The target is a DUF2442 domain-containing protein from Brachyspira, possibly just one domain of it. The site spans helices, strands and nearby loops, and mixes aromatic side chains with acidic ones.

Target sequence: MTFHKIKNVKALDNLILEIIFENEEIKYYDIKKLISEHKEFEILNDKTLFNLVKVDVGGYGISWNDDLDISCNTLYYSPS

The binder is a 124-residue nanobody (VHH), starting from this sequence: EVQLVESGGRLVRTGGSLRLSCAASGFTFSRRGMGWFRQAPGKEREVVAAIDSIGGTDWHADFVKGRFTISRDNAKNTVYLQMNSLKPEDTAVYYCAAGKRFRYPPTEEEYDYWGQGTQVTVSS

Predicted starting complex, target first:
Amino acid sequence: MTFHKIKNVKALDNLILEIIFENEEIKYYDIKKLISEHKEFEILNDKTLFNLVKVDVGGYGISWNDDLDISCNTLYYSPS
Amino acid sequence: EVQLVESGGRLVRTGGSLRLSCAASGFTFSRRGMGWFRQAPGKEREVVAAIDSIGGTDWHADFVKGRFTISRDNAKNTVYLQMNSLKPEDTAVYYCAAGKRFRYPPTEEEYDYWGQGTQVTVSS
Repeated sequence: MTFHKIKNVKALDNLILEIIFENEEIKYYDIKKLISEHKEFEILNDKTLFNLVKVDVGGYGISWNDDLDISCNTLYYSPS
Repeated sequence: EVQLVESGGRLVRTGGSLRLSCAASGFTFSRRGMGWFRQAPGKEREVVAAIDSIGGTDWHADFVKGRFTISRDNAKNTVYLQMNSLKPEDTAVYYCAAGKRFRYPPTEEEYDYWGQGTQVTVSS
């Protein structure tokens, strides 16, 4: 299995993330479904926290803090 | 105290099926990727399958190709390995492991916590 590493992430309005992968593909990820399915992510309704998203070292995922992260392949293979 | 306890390993015939379970405690299970590893006698331990904390992506080593399925139940703090079409070469001790911060890295250096293992034996 290949890791689809992340080059960049940008927090957009309406709880949407713009993800640029190392192969230059661009995908948009709507966090609202994640929040509805996994209550530990509900705190991302706080826009200040949502906007703190960053790419993890090596591009293997994104995180908002030590407790909340999503892997690169989850973002790559998930439907928008 | 962190604990990972594997169960379900036993003797099965070639072509058989088996489900392994790993009960986790002592850490926030829902925030960690989980993996299954195996070690046959005289071989190095190798990754079998991995799954992220939200169950949205799994990864399987090439040698299992569609025979094994990893899954997790965060409400029960449990990760599973469904093994189908078993072969004698699948004979090994199977270990459950919990990742540091990323959900399913392929190398054992990225896993903090390890179970004691459960023996799977596949007879011809």

Numbering runs sequentially along each chain, with no antibody scheme. All structures and outcomes here are computed predictions about the interface, not measurements.

Trial 1 is I54M/G56E, in the binder's CDR2. I54 rests against target L34, H38, F41 and T74, while G56 has no lasting contact. Placed in the starting design, the pair is predicted to shift binding unfavorably. The variant has no reliable docked position, so the cost cannot be assigned to either replacement.

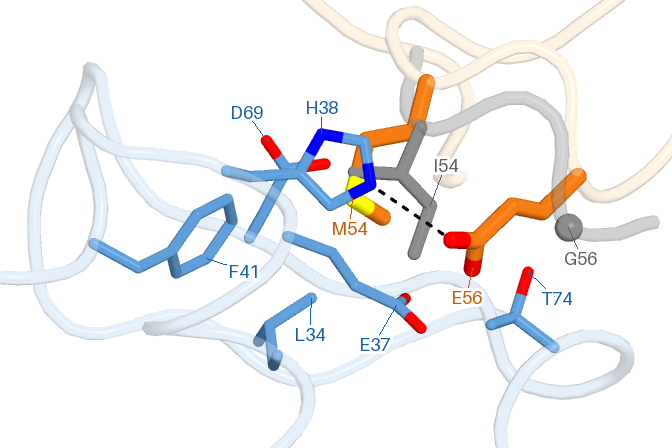
I54M/G56E near target L34, E37, H38, F41, D69 and T74, with old side chains gray, new ones orange and target residues blue. Only one of the repeated predictions is pictured each time, with dashes for its possible hydrogen bonds; a bond that most other predictions lack is treated as absent in the text.

Trial 2 is D52N, at a CDR2 aspartate that hydrogen-bonds to target T74. Predicted association is disfavored relative to the start, and no convincing pose emerges. Asparagine is nearly the same size, so the carboxylate's charge or its ability to accept hydrogen bonds may matter.

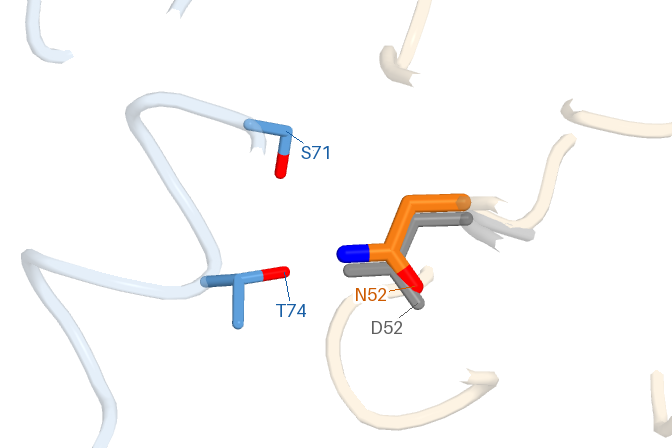
D52N, overlaid on the earlier pose, with target S71 and T74.

Trial 3 combines R31K/I54L. In CDR1, R31 only grazes target D67, while I54 sits on the patch around target L34 and F41. The pair is expected to weaken the complex. The binder's placement becomes uncertain. Leucine branches differently from isoleucine and may fit poorly, but the lysine could also be responsible.

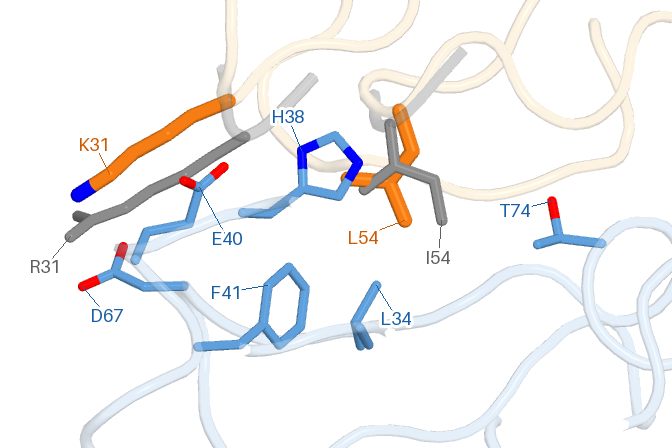
R31K/I54L with target L34, H38, E40, F41, D67 and T74.

Trial 4 changes that same isoleucine alone, with I54E. The binder's modelled hold on the target loosens. There is no dependable pose to inspect, but a carboxylate would probably be costly to bury against leucine and phenylalanine.

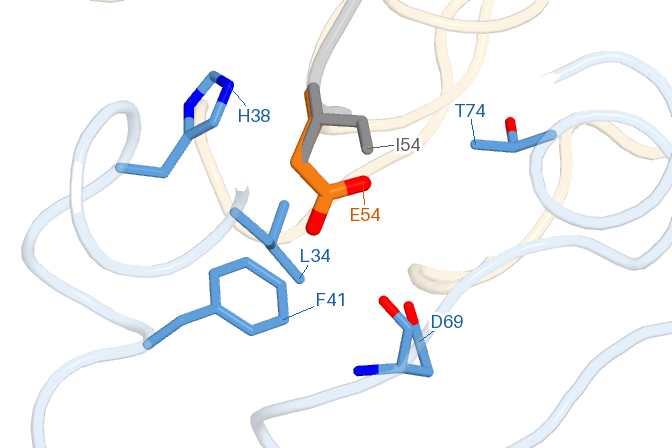
I54E, overlaid on the earlier pose, with target L34, H38, F41, D69 and T74.

Trial 5 is P105A, at a CDR3 proline that brushes target F3. Following this replacement, the complex is predicted to be more stable. A105 makes no steady contact itself, but its neighbor Y104 gains a backbone hydrogen bond to target S71. Removing the proline ring may let the loop settle against the target strand. P105A is carried forward.

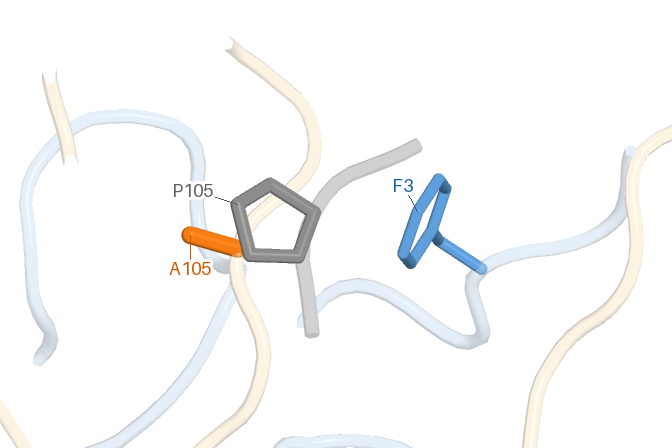
P105A beside target F3.

Trial 6 is F102H/R103L, also in CDR3. F102 lies against target E40 and F41. R103 forms a salt bridge with target D56 and touches D69, I70 and S71. Once the pair is introduced, the computed interaction strengthens.

H102 retains the old packing, adds contact with target D69, and hydrogen-bonds to target E40 and the D67 backbone. L103 still touches D69 and S71, and both positions keep their backbone bonds to D69. Binder A105 now meets target Y60, while the R103 salt bridge and one from binder R101 to D69 disappear. A polar ring plausibly suits these acidic surroundings, though neither replacement is tested alone. Both are kept.

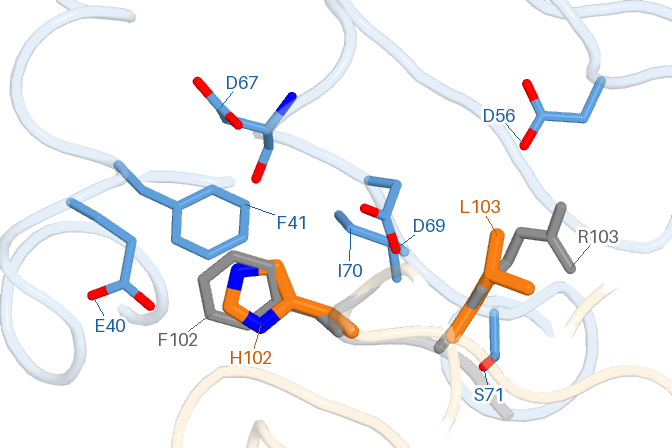
F102H/R103L with target E40, F41, D56, D67, D69, I70 and S71.

Trial 7 is H102Y/A105I, replacing the histidine that bonds to target E40 and D67 and the alanine beside target Y60. Placed in the best design so far, the pair shifts predicted binding very unfavorably. No trustworthy pose results. Both side chains grow, so crowding at either is possible.

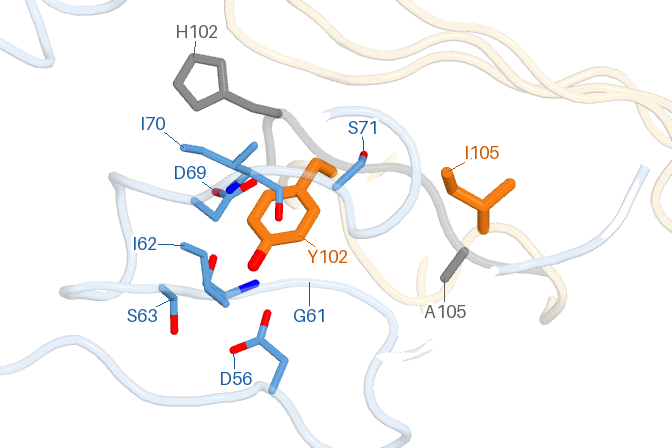
H102Y/A105I, overlaid on the earlier pose, with target D56, G61, I62, S63, D69, I70 and S71.

Trial 8 is L103S, where leucine leans on target D69 and S71. For the binder carrying it, predicted association is favored over the best design so far. S103 keeps the backbone bond to D69 and adds one from its hydroxyl. Binder R101 gains contact with target D66 and D67 and a bond to the N65 backbone, although a few contacts go, including binder Y104's bond to target N73. A small hydrogen-bond donor probably suits the aspartate better than a hydrocarbon does. S103 stays.

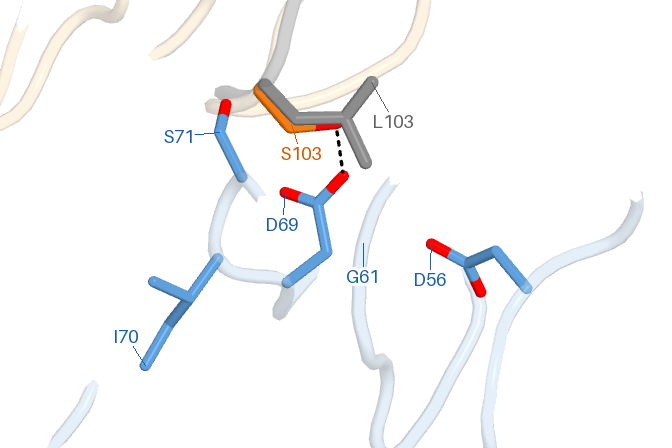
L103S with target D56, G61, D69, I70 and S71.

Trial 9 is D52Y, again at the aspartate bonded to target T74. This replacement is expected to weaken the complex greatly. The binder cannot be placed with confidence. Together with D52N, this suggests a need for the carboxylate, with tyrosine's bulk a possible further penalty.

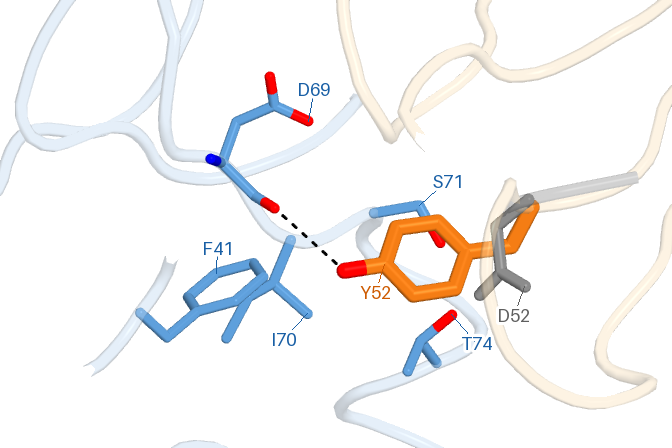
D52Y with target F41, D69, I70, S71 and T74.

Trial 10 is S53A, at a CDR2 serine that hardly reaches target H38. With alanine there, the predicted hold loosens. A53 is just as peripheral, but binder I54, T57 and H60 lose contact with target H38, Y77 and M1, respectively. New polar contacts also form, including a salt bridge from binder R31 to target E40, so the contacts offer no clear explanation.

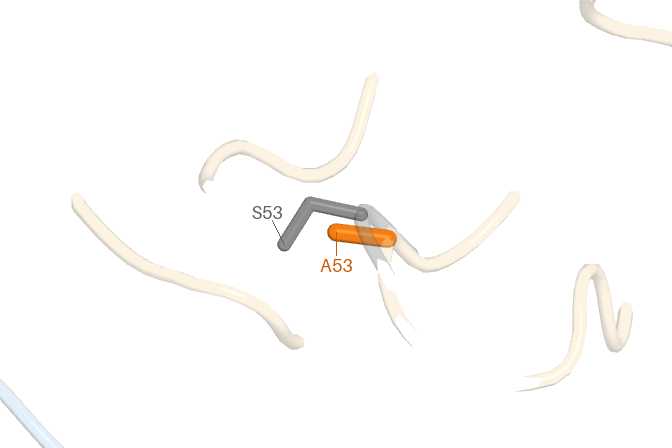
S53A, with no target residue near enough to draw.

Trial 11 is I54V/T57S, shortening two CDR2 side chains. I54 touches target L34, H38 and F41, while T57 touches target N73, T74 and Y77 and hydrogen-bonds to T74. The modelled complex is much less stable afterward. V54 reaches the same patch, but its backbone bond moves from H38 to T74. S57 gains hydrogen bonds yet loses Y77, and binder R101 lets go of target N65 and D67. The extra bonds may not repay the lost nonpolar surface, but the two replacements cannot be separated.

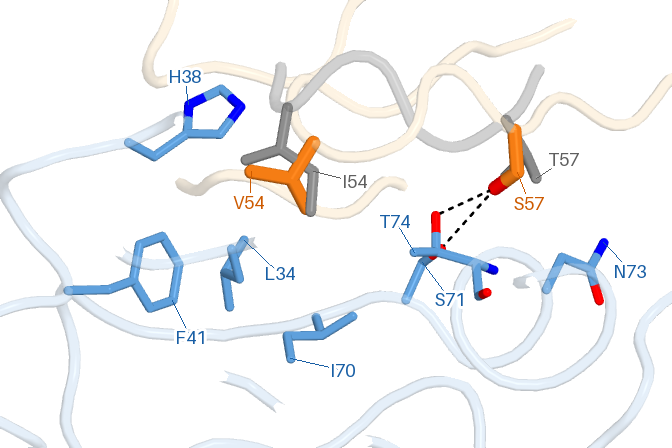
I54V/T57S with target L34, H38, F41, I70, S71, N73 and T74.

Trial 12 is D58P, at a CDR2 position that only skims target M1. Once proline is introduced, the interaction is predicted to strengthen. P58 itself remains marginal. Binder I54 gains target I70 but loses its backbone bond to H38, and binder T57 loses target N73 and its bond to T74. These contacts do not readily explain the gain. Proline may stiffen the loop, or removing a negative charge may help near an acidic target. D58P is carried forward.

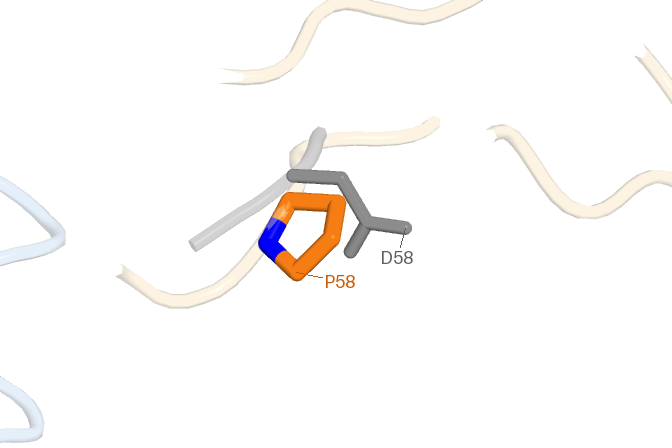
D58P, with no target residue near enough to draw.

Trial 13 is S53R, returning to the serine at the edge of target H38. Computed association is strongly disfavored relative to the best design so far. R53 reaches target F41 and forms a salt bridge with E40, but binder R31 loses E40 and binder R101 loses target D66 and D67. A new salt bridge can come at its neighbors' expense. Since alanine also fares worse, serine's small size and hydroxyl may both matter.

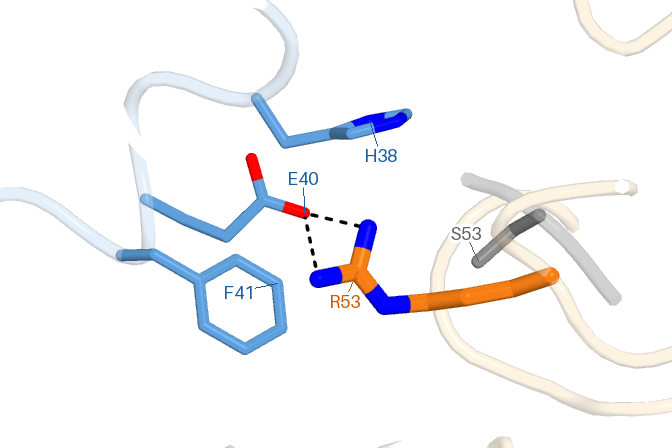
S53R with target H38, E40 and F41.

Trial 14 is T57I/R101K. T57 now rests on target Y77. In CDR3, R101 forms salt bridges with target D56 and D69, bonds to the N65 backbone and lies along D66 and D67. The pair is expected to weaken the complex considerably. I57 adds contact with target N73 and T74. K101 keeps the D56 bridge and bonds to target S63, but gives up the D69 bridge and the contacts from N65 to D67. Lysine probably cannot span as many partners as arginine's broad guanidinium, though I57 may share the cost.

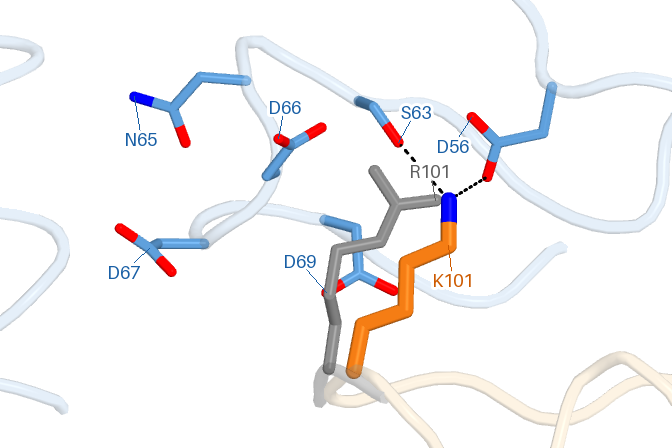
R101K with target D56, S63, N65, D66, D67 and D69.

Trial 15 is P106L, at a CDR3 proline nestled against target F3 and Y60. With leucine, the modelled hold loosens sharply. L106 keeps only F3. Despite some gains elsewhere, binder I54 loses target F41, and binder W59 and R101 lose bonds to the target backbone. The compact ring likely both fits the aromatic pair and sets the loop's shape.

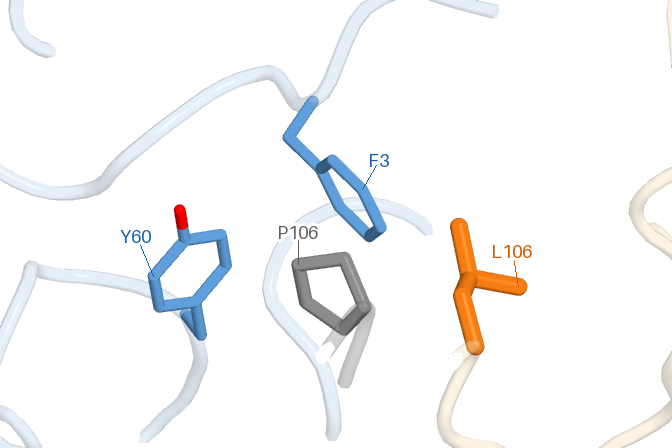
P106L with target F3 and Y60.

Trial 16 is A105I alone, where alanine lightly touches target F3 and Y60. Following this replacement, the complex is predicted to be far less stable. I105 presses against Y60, while binder R101 loses target N65 and D67. With alanine also ahead of proline, the loop seems to need something small and unconstraining here. This replacement could account for trial 7 as well, leaving H102Y unresolved.

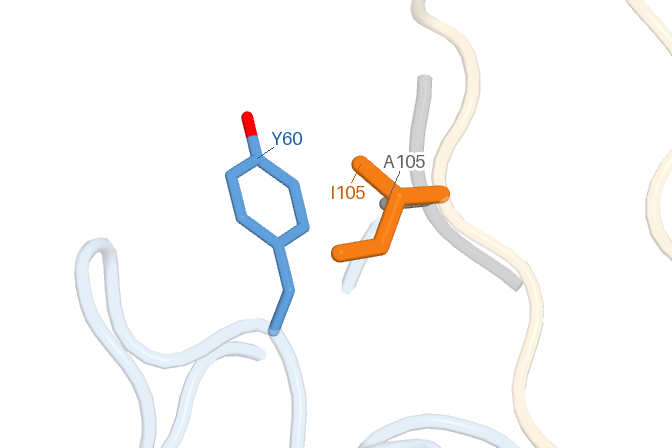
A105I beside target Y60.

The best design overall carries D58P/F102H/R103S/P105A. It is predicted to bind far better than the start, with a confidently modelled interface.

Final sequence: EVQLVESGGRLVRTGGSLRLSCAASGFTFSRRGMGWFRQAPGKEREVVAAIDSIGGTPWHADFVKGRFTISRDNAKNTVYLQMNSLKPEDTAVYYCAAGKRHSYAPTEEEYDYWGQGTQVTVSS

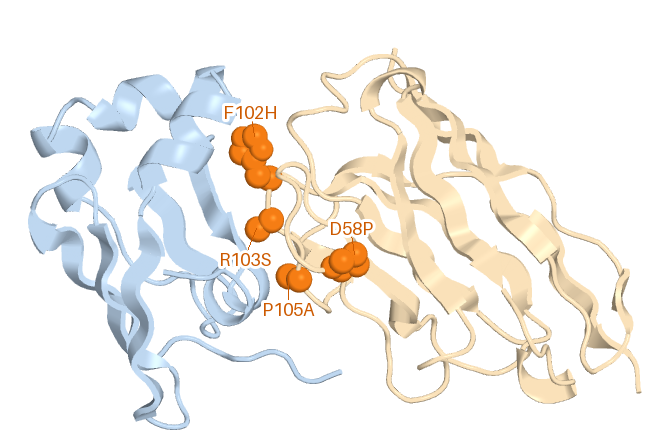
The final complex, with the target pale blue, the binder pale orange and side chains that differ from the start as orange spheres.

For this target, the predictions favor a CDR3 that meets the acidic residues with well-placed donors: R101 bridging target D56 and D69, H102 bonding to E40, and a small S103 bonding to D69. The backbone of binder positions 102 to 104 fastens to target D69 and S71. Binder Y104 and P106 cover target F3, with P106 also against Y60, and alanine is preferred between them.

In CDR2, they favor aspartate at 52 facing target T74, serine at 53, proline at 58, and isoleucine at 54 against target L34, H38, F41 and I70. Binder T57 meets target Y77, while binder W59, H60 and D62 hold target M1.

The predictions argue against negative charge at 54, bulk at 52, 53 or 105, and leucine in place of P106. Be wary too of replacements that gain a local contact while pulling binder R101 away from the target's N65 to D67 stretch, a loss that recurs among the poorest variants.